The target is a RelE/ParE family toxin from a type II toxin-antitoxin system of Actinomycetes.

Target sequence: MGERYEIELEAEVQQWLDSLPPADYLRVMKLADFLADHAETLGEPQTRHLGGKLRELRFSLHRREQRITYWLAPARRIVMLTVFHKTRMRETAEVDRAHAAQQRCEAKHRPANSHEIYDRNVKEEEL

The starting design is a helical minibinder of 79 residues: MTPEAREALAILIFRGEFAGEALGNLLSLLGEMEQNFAGASEEKQQELLDDYEDHSKAFRESLAAFQQAIENFEEAMRQ

Folding the sequences together gives this model.
């Protein structure tokens, strides 16, 4: 079908994913996979527009709210740009940082790291 | 099943799982409050109340989205 988006990770997001406990990593990857299949139709509360081309994927890990910012780039690519813990005091700065990351990403027109080549393998016995 | 119904079903399942996680988070927080609120410092009490506001809002939003997904799936299955 060609409806699925390909996920690309900026270094910040890839490094964050590499740092997660295996179960958390798999949960985030399940969310990312679902987003890739449903990028056009998935909306609030799981995703939110942040203005311009910027969007965020919203989820929790261990009762802490996480945000991964992303944009839908040409050729059906989802580029995940930044990741942060939502707090009452820092959200505006994180949104501004994500906008800058999106603009730099678009200006370069080159692929980020491919999500299809996730360096992390999680063995079933680790779960 | 039509492609539309298949899509609606996928969304329904995903939103149900999301709502279940939000409920679990809220219930976990309520358990912490039951055990610790009365003996906690004013600063910690305020943190728990702020967390409750956040978790309860997240749950209510996810539940509303799940309920809408149920209606959408049922409508899609009628076509």
């Amino acid at each position: 079908m060609g409806e699925r988006y390909e996920i690309e990770l900026e270094a910040e997001v890839q490094q964050w994913l590499d740092s997660l406990p295996p179960a958390d990593y798999l949960r985030v990857m399940k969310l990312a996979d679902f987003l890739a299949d449903h990028a056009e139709t998935l909306g609030e509360p799981q995703t939110r527009h942040l203005g311009g081309k910027l969007r965020e994927l919203r989820f929790s890990l261990h009762r802490r709210e996480q945000r991964i910012t992303y944009w839908l780039a040409p050729a059906r690519r989802i580029v995940m740009l930044t990741v942060f813990h939502k707090t009452r005091m820092r959200e505006t700065a994180e949104v501004d940082r994500a906008h800058a990351a999106q603009q730099r990403c678009e200006a370069k027109h080159r692929p980020a790291n491919s999500h299809e080549i996730y360096d992390r393998n999680v063995k079933e016995e680790e779960l | 099943m039509t492609p539309e119904a298949r899509e609606a079903l996928a969304i329904l399942i995903f939103r149900g799982e999301f709502a279940g996680e939000a409920l679990g988070n809220l219930l976990s927080l309520l358990g912490e409050m039951e055990q610790n609120f009365a003996g906690a410092s004013e600063e910690k009490q305020q943190e728990l109340l702020d967390d409750y506001e956040d978790h309860s809002k997240a749950f209510r939003e996810s539940l509303a989205a799940f309920q809408q997904a149920i209606e959408n799936f049922e409508e899609a299955m009628r076509q």

The site on the target combines a nonpolar patch (Leu31, Phe34 and Leu42), a loop bearing Glu44, Pro45 and Gln46, and a strand from Arg58 to Ser60. The target also presents the positive charges of Arg27, Lys30, Arg63 and Arg88. The binder's first helix supplies most of the interface, with support from the second. All structures and binding changes described here are computed predictions, not measurements. Each step tests a mutation on the parent, the best design up to that point.

## Step 1: Ser62Met

Should Ser62Met be adopted, the target is predicted to be held about equally tightly. On the second helix, serine only grazes the target's Pro45, whereas methionine lies against its ring. Binder Phe18 and His55 also gain contact with target Leu31 and Arg63, respectively. The added packing brings no evident benefit, and the parent stands.

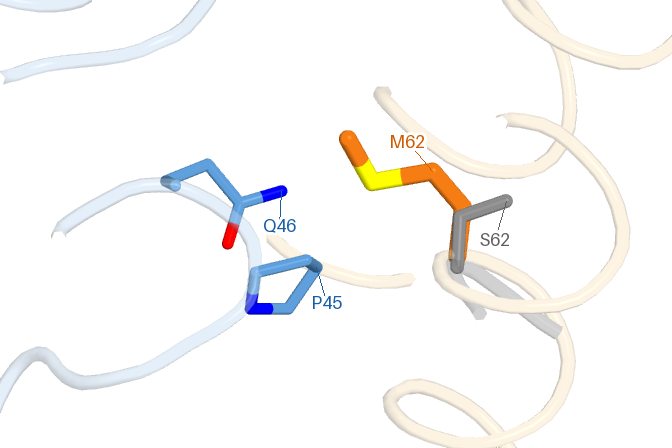
Ser62Met, with the old side chain in gray, the new one in orange, and target Pro45 and Gln46 in blue. Dashes in these pictures mark polar contacts in a single prediction; the text follows the consensus of the predictions, so the two can differ.

## Step 2: Leu29Ile

Introducing Leu29Ile is expected to leave binding intact. At this first-helix position, both isomers rest against the target's Arg63, whose long side chain offers a hydrocarbon surface as well as a charge. Moving the branch point seems to matter little, and leucine stays.

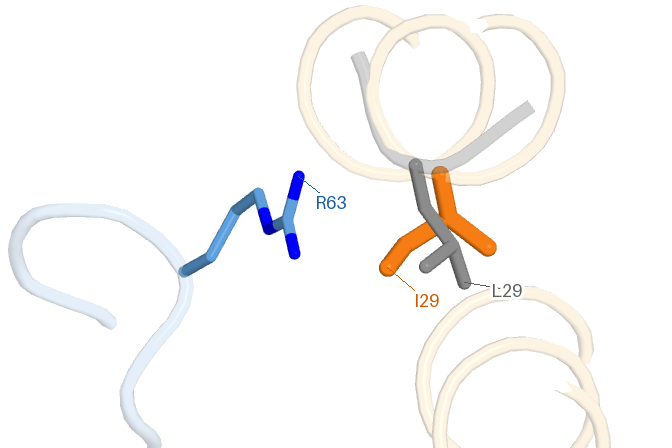
Leu29Ile beside target Arg63.

## Step 3: Ile11Ser

Ile11Ser in the first helix likely makes a poorer binder than the parent. Isoleucine covers the aromatic ring of the target's Phe34. The serine variant cannot be placed reliably on the target, so its contacts are unknown, but a small polar side chain is plausibly a poor partner for that ring. The mutation is dropped.

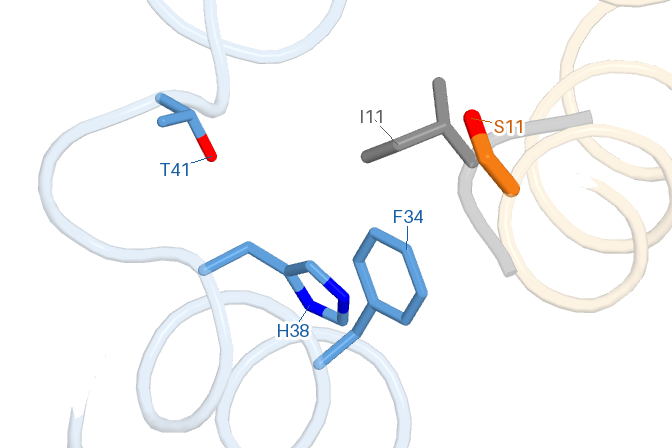
Ile11Ser with target Phe34, His38 and Thr41.

## Step 4: Ile11Met

Carrying Ile11Met, the binder is improved in predicted binding relative to the parent. Methionine keeps the contact with target Phe34 and also reaches target Leu42. Its longer, flexible chain may fit the nonpolar patch better in this background. This design becomes the parent.

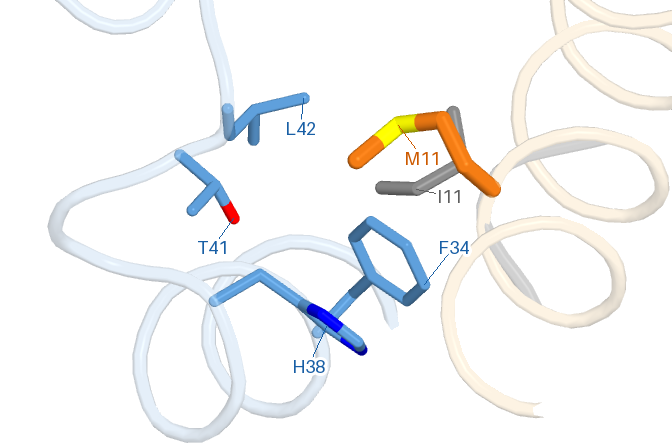
Ile11Met with target Phe34, His38, Thr41 and Leu42.

## Step 5: Ser62Asn

With Ser62Asn adopted, the target is expected to be held more tightly. Serine's glancing contact with target Pro45 gives way to a hydrogen bond with target Gln46, although binder Arg15 loses its packing against that glutamine. An amide can both donate and accept hydrogen bonds, which may explain why asparagine helps where methionine does not. Asn62 is carried forward.

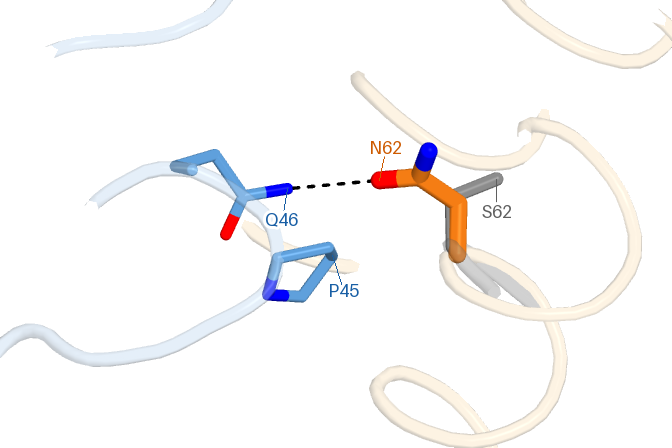
Ser62Asn beside target Pro45 and Gln46.

## Step 6: Ala64Glu

Introducing Ala64Glu leaves modelled binding about where it is. Neither residue makes a lasting contact with the target from this second-helix position, so the new charge apparently finds no partner. Alanine is retained.

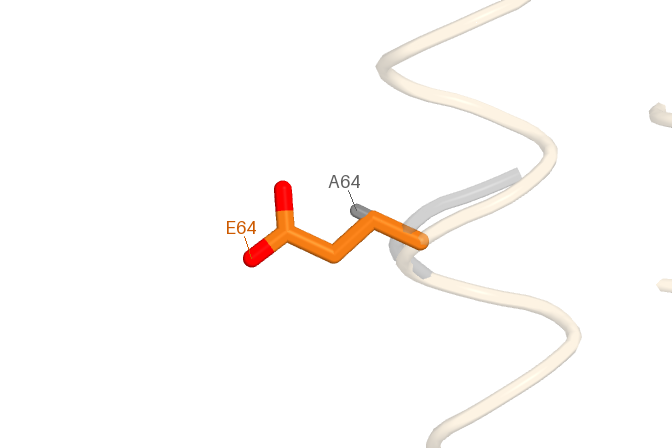
Ala64Glu, with no target residue near enough to be drawn.

## Step 7: Glu61Phe

Glu61Phe in the second helix likely gives a far poorer binder than the parent. Glutamate lightly brushes the target's Pro45 and Arg58. Phenylalanine brushes only Pro45, while binder Asn62 gains contact with that proline. These modest changes do not explain so large a loss, though the bulky ring may be hard to accommodate. The parent stands.

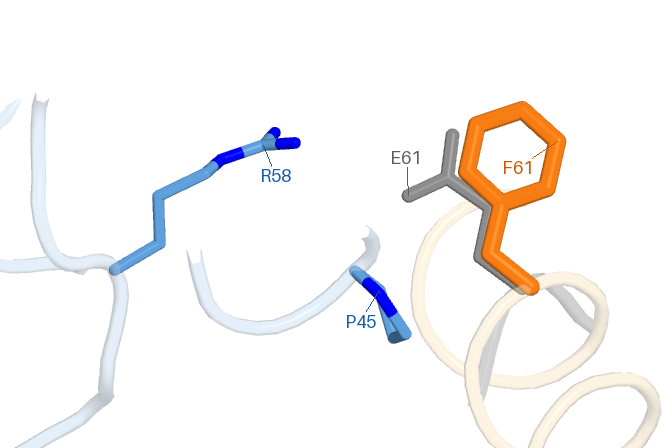
Glu61Phe near target Pro45 and Arg58.

## Step 8: Glu61Val

Carrying Glu61Val, the binder is essentially unchanged in predicted binding. Valine settles against target Pro45 and gives up the faint contact with target Arg58. Since it also removes the negative charge, phenylalanine's penalty more probably reflects size or shape than lost charge. Glu61 stays.

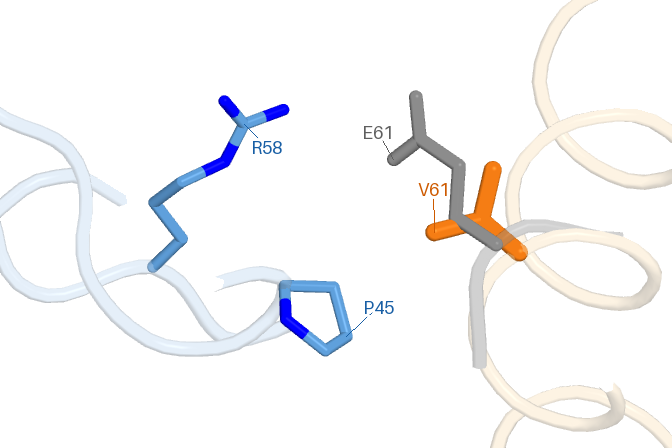
Glu61Val near target Pro45 and Arg58.

## Step 9: Met11Ile

Should the reversion Met11Ile be adopted, the target is predicted to be held about as tightly. Isoleucine keeps target Phe34 but loses Leu42, while binder Glu7 gains a hydrogen bond to target Thr41, which may compensate. Methionine's earlier advantage does not show now that Asn62 is present, so reaching Leu42 seems dispensable. Met11 remains in the parent.

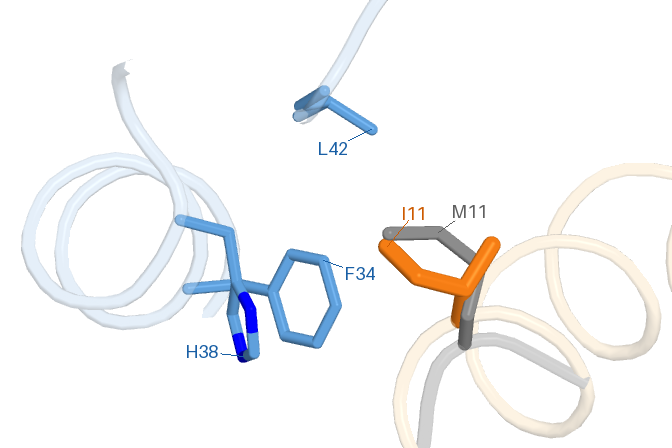
Met11Ile with target Phe34, His38 and Leu42.

## Step 10: Asp50Tyr

Introducing Asp50Tyr is predicted to leave binding intact. On the second helix, aspartate engages target Arg88 through packing, a salt bridge and a backbone hydrogen bond. Tyrosine keeps the packing and hydrogen-bonds to target Lys86. Binder Asp54 shifts its salt bridge from Arg88 to Lys86 and nears the like-charged target Glu65. Gains and losses may cancel, and Asp50 is kept.

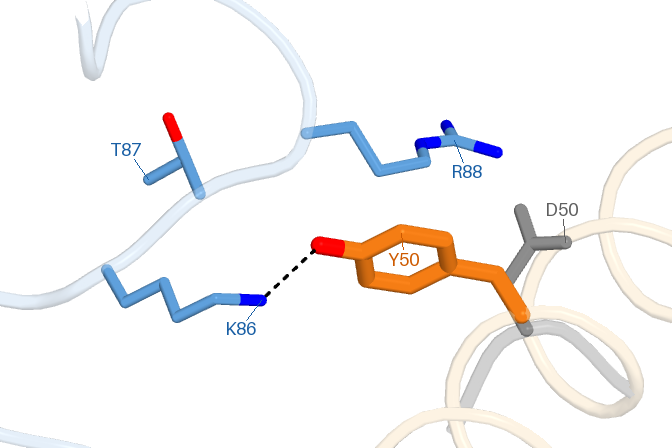
Asp50Tyr with target Lys86, Thr87 and Arg88.

## Step 11: Asp50Arg

Asp50Arg in the binder is likely on par with the parent. The backbone hydrogen bond and packing with target Arg88 survive, but the salt bridge is replaced by neighboring positive charges. Tolerance of this reversal suggests that the bridge contributes little. The mutation is not retained.

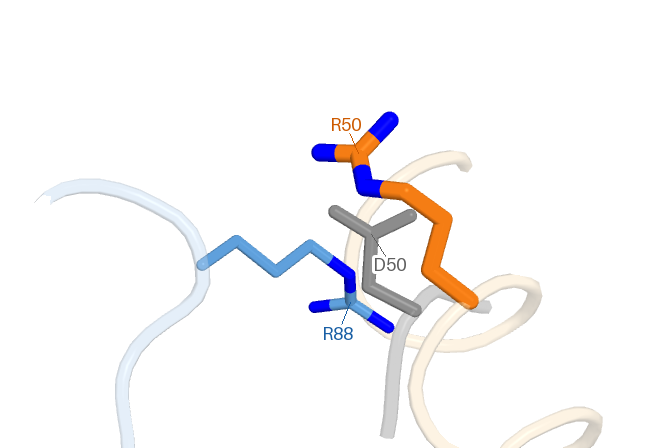
Asp50Arg beside target Arg88.

## Step 12: Leu29Val

Carrying Leu29Val, the binder roughly matches the parent in computed binding. The shorter valine only skims target Arg63, while binder Asp51 gains a salt bridge to that arginine, perhaps offsetting the thinner packing. Leucine is retained.

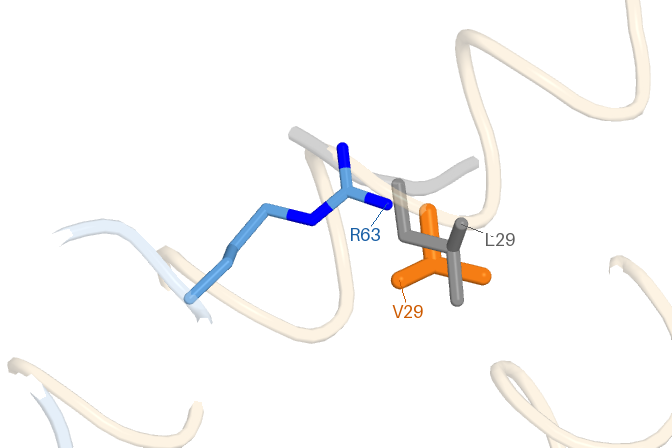
Leu29Val beside target Arg63.

## Step 13: Leu29Tyr

Should Leu29Tyr be adopted, the target is expected to be held more weakly. Unlike leucine, tyrosine has no stable contact with target Arg63, and binder Glu32 loses its salt bridge there. Binder Asp50 also loses packing with target Arg88. New contacts from binder Ser28 to Arg63 and binder Asn62 to target Pro45 apparently cannot compensate. The large ring may unsettle the arrangement around Arg63, and Leu29 stays.

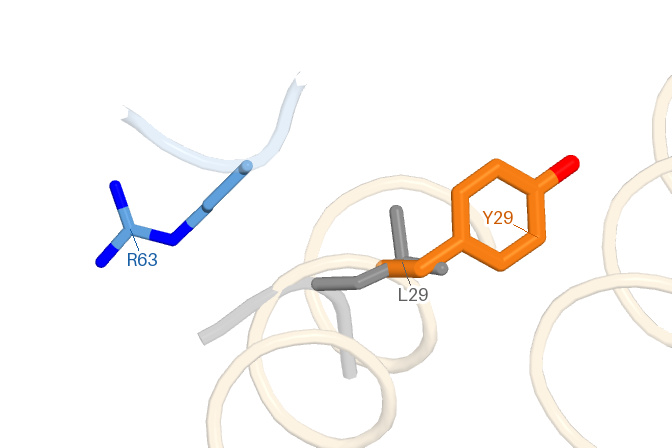
Leu29Tyr with target Arg63.

## Step 14: Phe18Ser

Introducing Phe18Ser leaves predicted binding intact. From the first helix, phenylalanine lies across the target's Leu31, Gln46 and Phe59, whereas serine simply hydrogen-bonds to Gln46. That bond may offset the lost packing, or the ring may contribute less than its contacts suggest. Phe18 is kept.

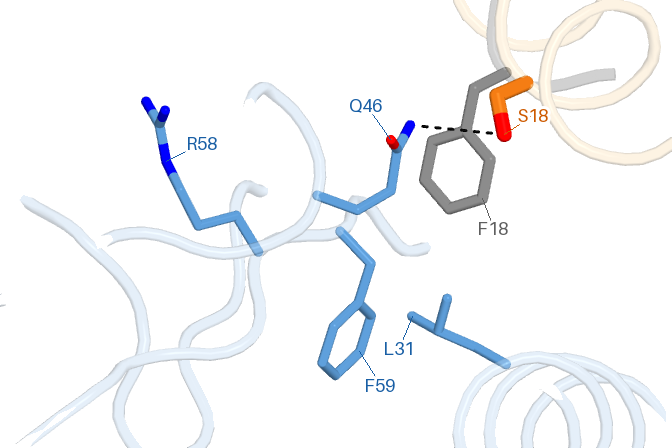
Phe18Ser with target Leu31, Gln46, Arg58 and Phe59.

## Step 15: Arg15Lys

Arg15Lys in the first helix likely makes a better binder than the parent. Lysine preserves the positive charge and the hydrogen bonds to target Gln46 and the backbone of target Glu44. It also nestles against Gln46, while binder Glu61 gains packing with target Pro45. The slimmer side chain may allow a closer fit to this loop. Lys15 is carried forward.

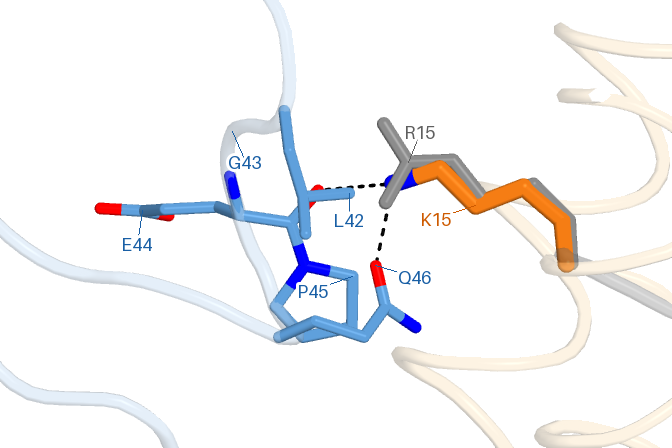
Arg15Lys with target Leu42, Gly43, Glu44, Pro45 and Gln46.

## Step 16: Asn25Asp

Carrying Asn25Asp, the binder is about unchanged in modelled binding. At this first-helix position, both residues hydrogen-bond to target Ser60 and rest against target Arg63. The new charge forms no salt bridge, so the shared shape and hydrogen bond seem sufficient. Asn25 stays.

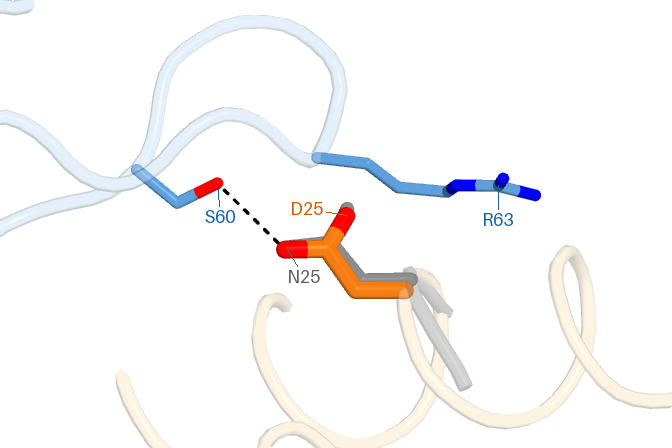
Asn25Asp with target Ser60 and Arg63.

## Step 17: Asp50Tyr

Should Asp50Tyr be adopted in the parent that now carries Lys15, the target is predicted to be held about equally tightly. Tyrosine still leans on target Arg88 but loses the backbone hydrogen bond, while binder Asp54 gains a salt bridge to target Lys86. The position again appears permissive, and the parent stands.

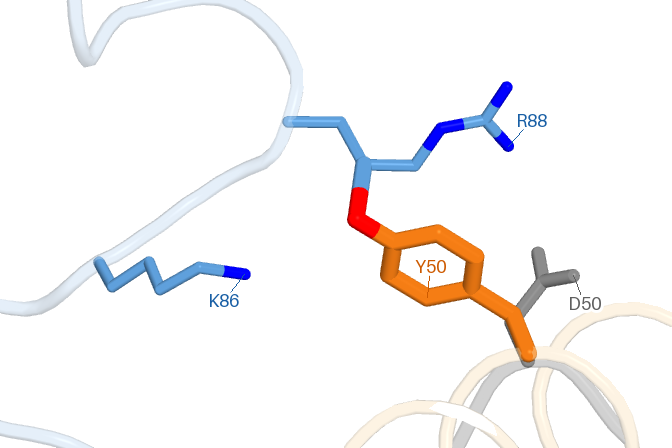
Asp50Tyr with target Lys86 and Arg88.

## The resulting design

The best design carries Ile11Met, Arg15Lys and Ser62Asn, and it is predicted to bind far better than the starting design, with a confidently modelled interface.

Final sequence: MTPEAREALAMLIFKGEFAGEALGNLLSLLGEMEQNFAGASEEKQQELLDDYEDHSKAFRENLAAFQQAIENFEEAMRQ

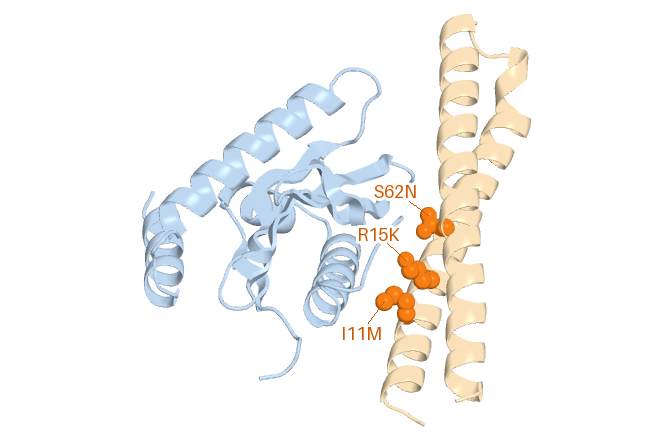
The final complex, with the target in pale blue, the binder in pale orange and the side chains changed from the start as orange spheres.

## What the target wants

The predictions favor well-fitted polar side chains against the target's Glu44 to Gln46 loop: lysine at binder position 15 and asparagine at 62, both hydrogen-bonded to Gln46. They also favor a hydrophobic residue at binder position 11 against target Phe34, either methionine or, with Asn62 present, isoleucine. Next to target Arg63, binder position 29 suits leucine, isoleucine or valine, while position 25 accepts asparagine or aspartate as a partner for target Ser60.

The modelled interface also includes binder Phe14 on the nonpolar patch and binder Glu7 hydrogen-bonded to target His38. Binder Glu17, Glu21, Glu32 and Asp54 pair with target Lys30, Arg27, Arg63 and Arg88, respectively. None of these is mutated, so their importance is inferred from contacts alone.

Binder positions 18, 50 and 64 tolerate the substitutions tried, without predicted gain. The choices the predictions disfavor are serine at 11, tyrosine at 29 and, above all, phenylalanine at 61, where glutamate or a compact valine is preferred.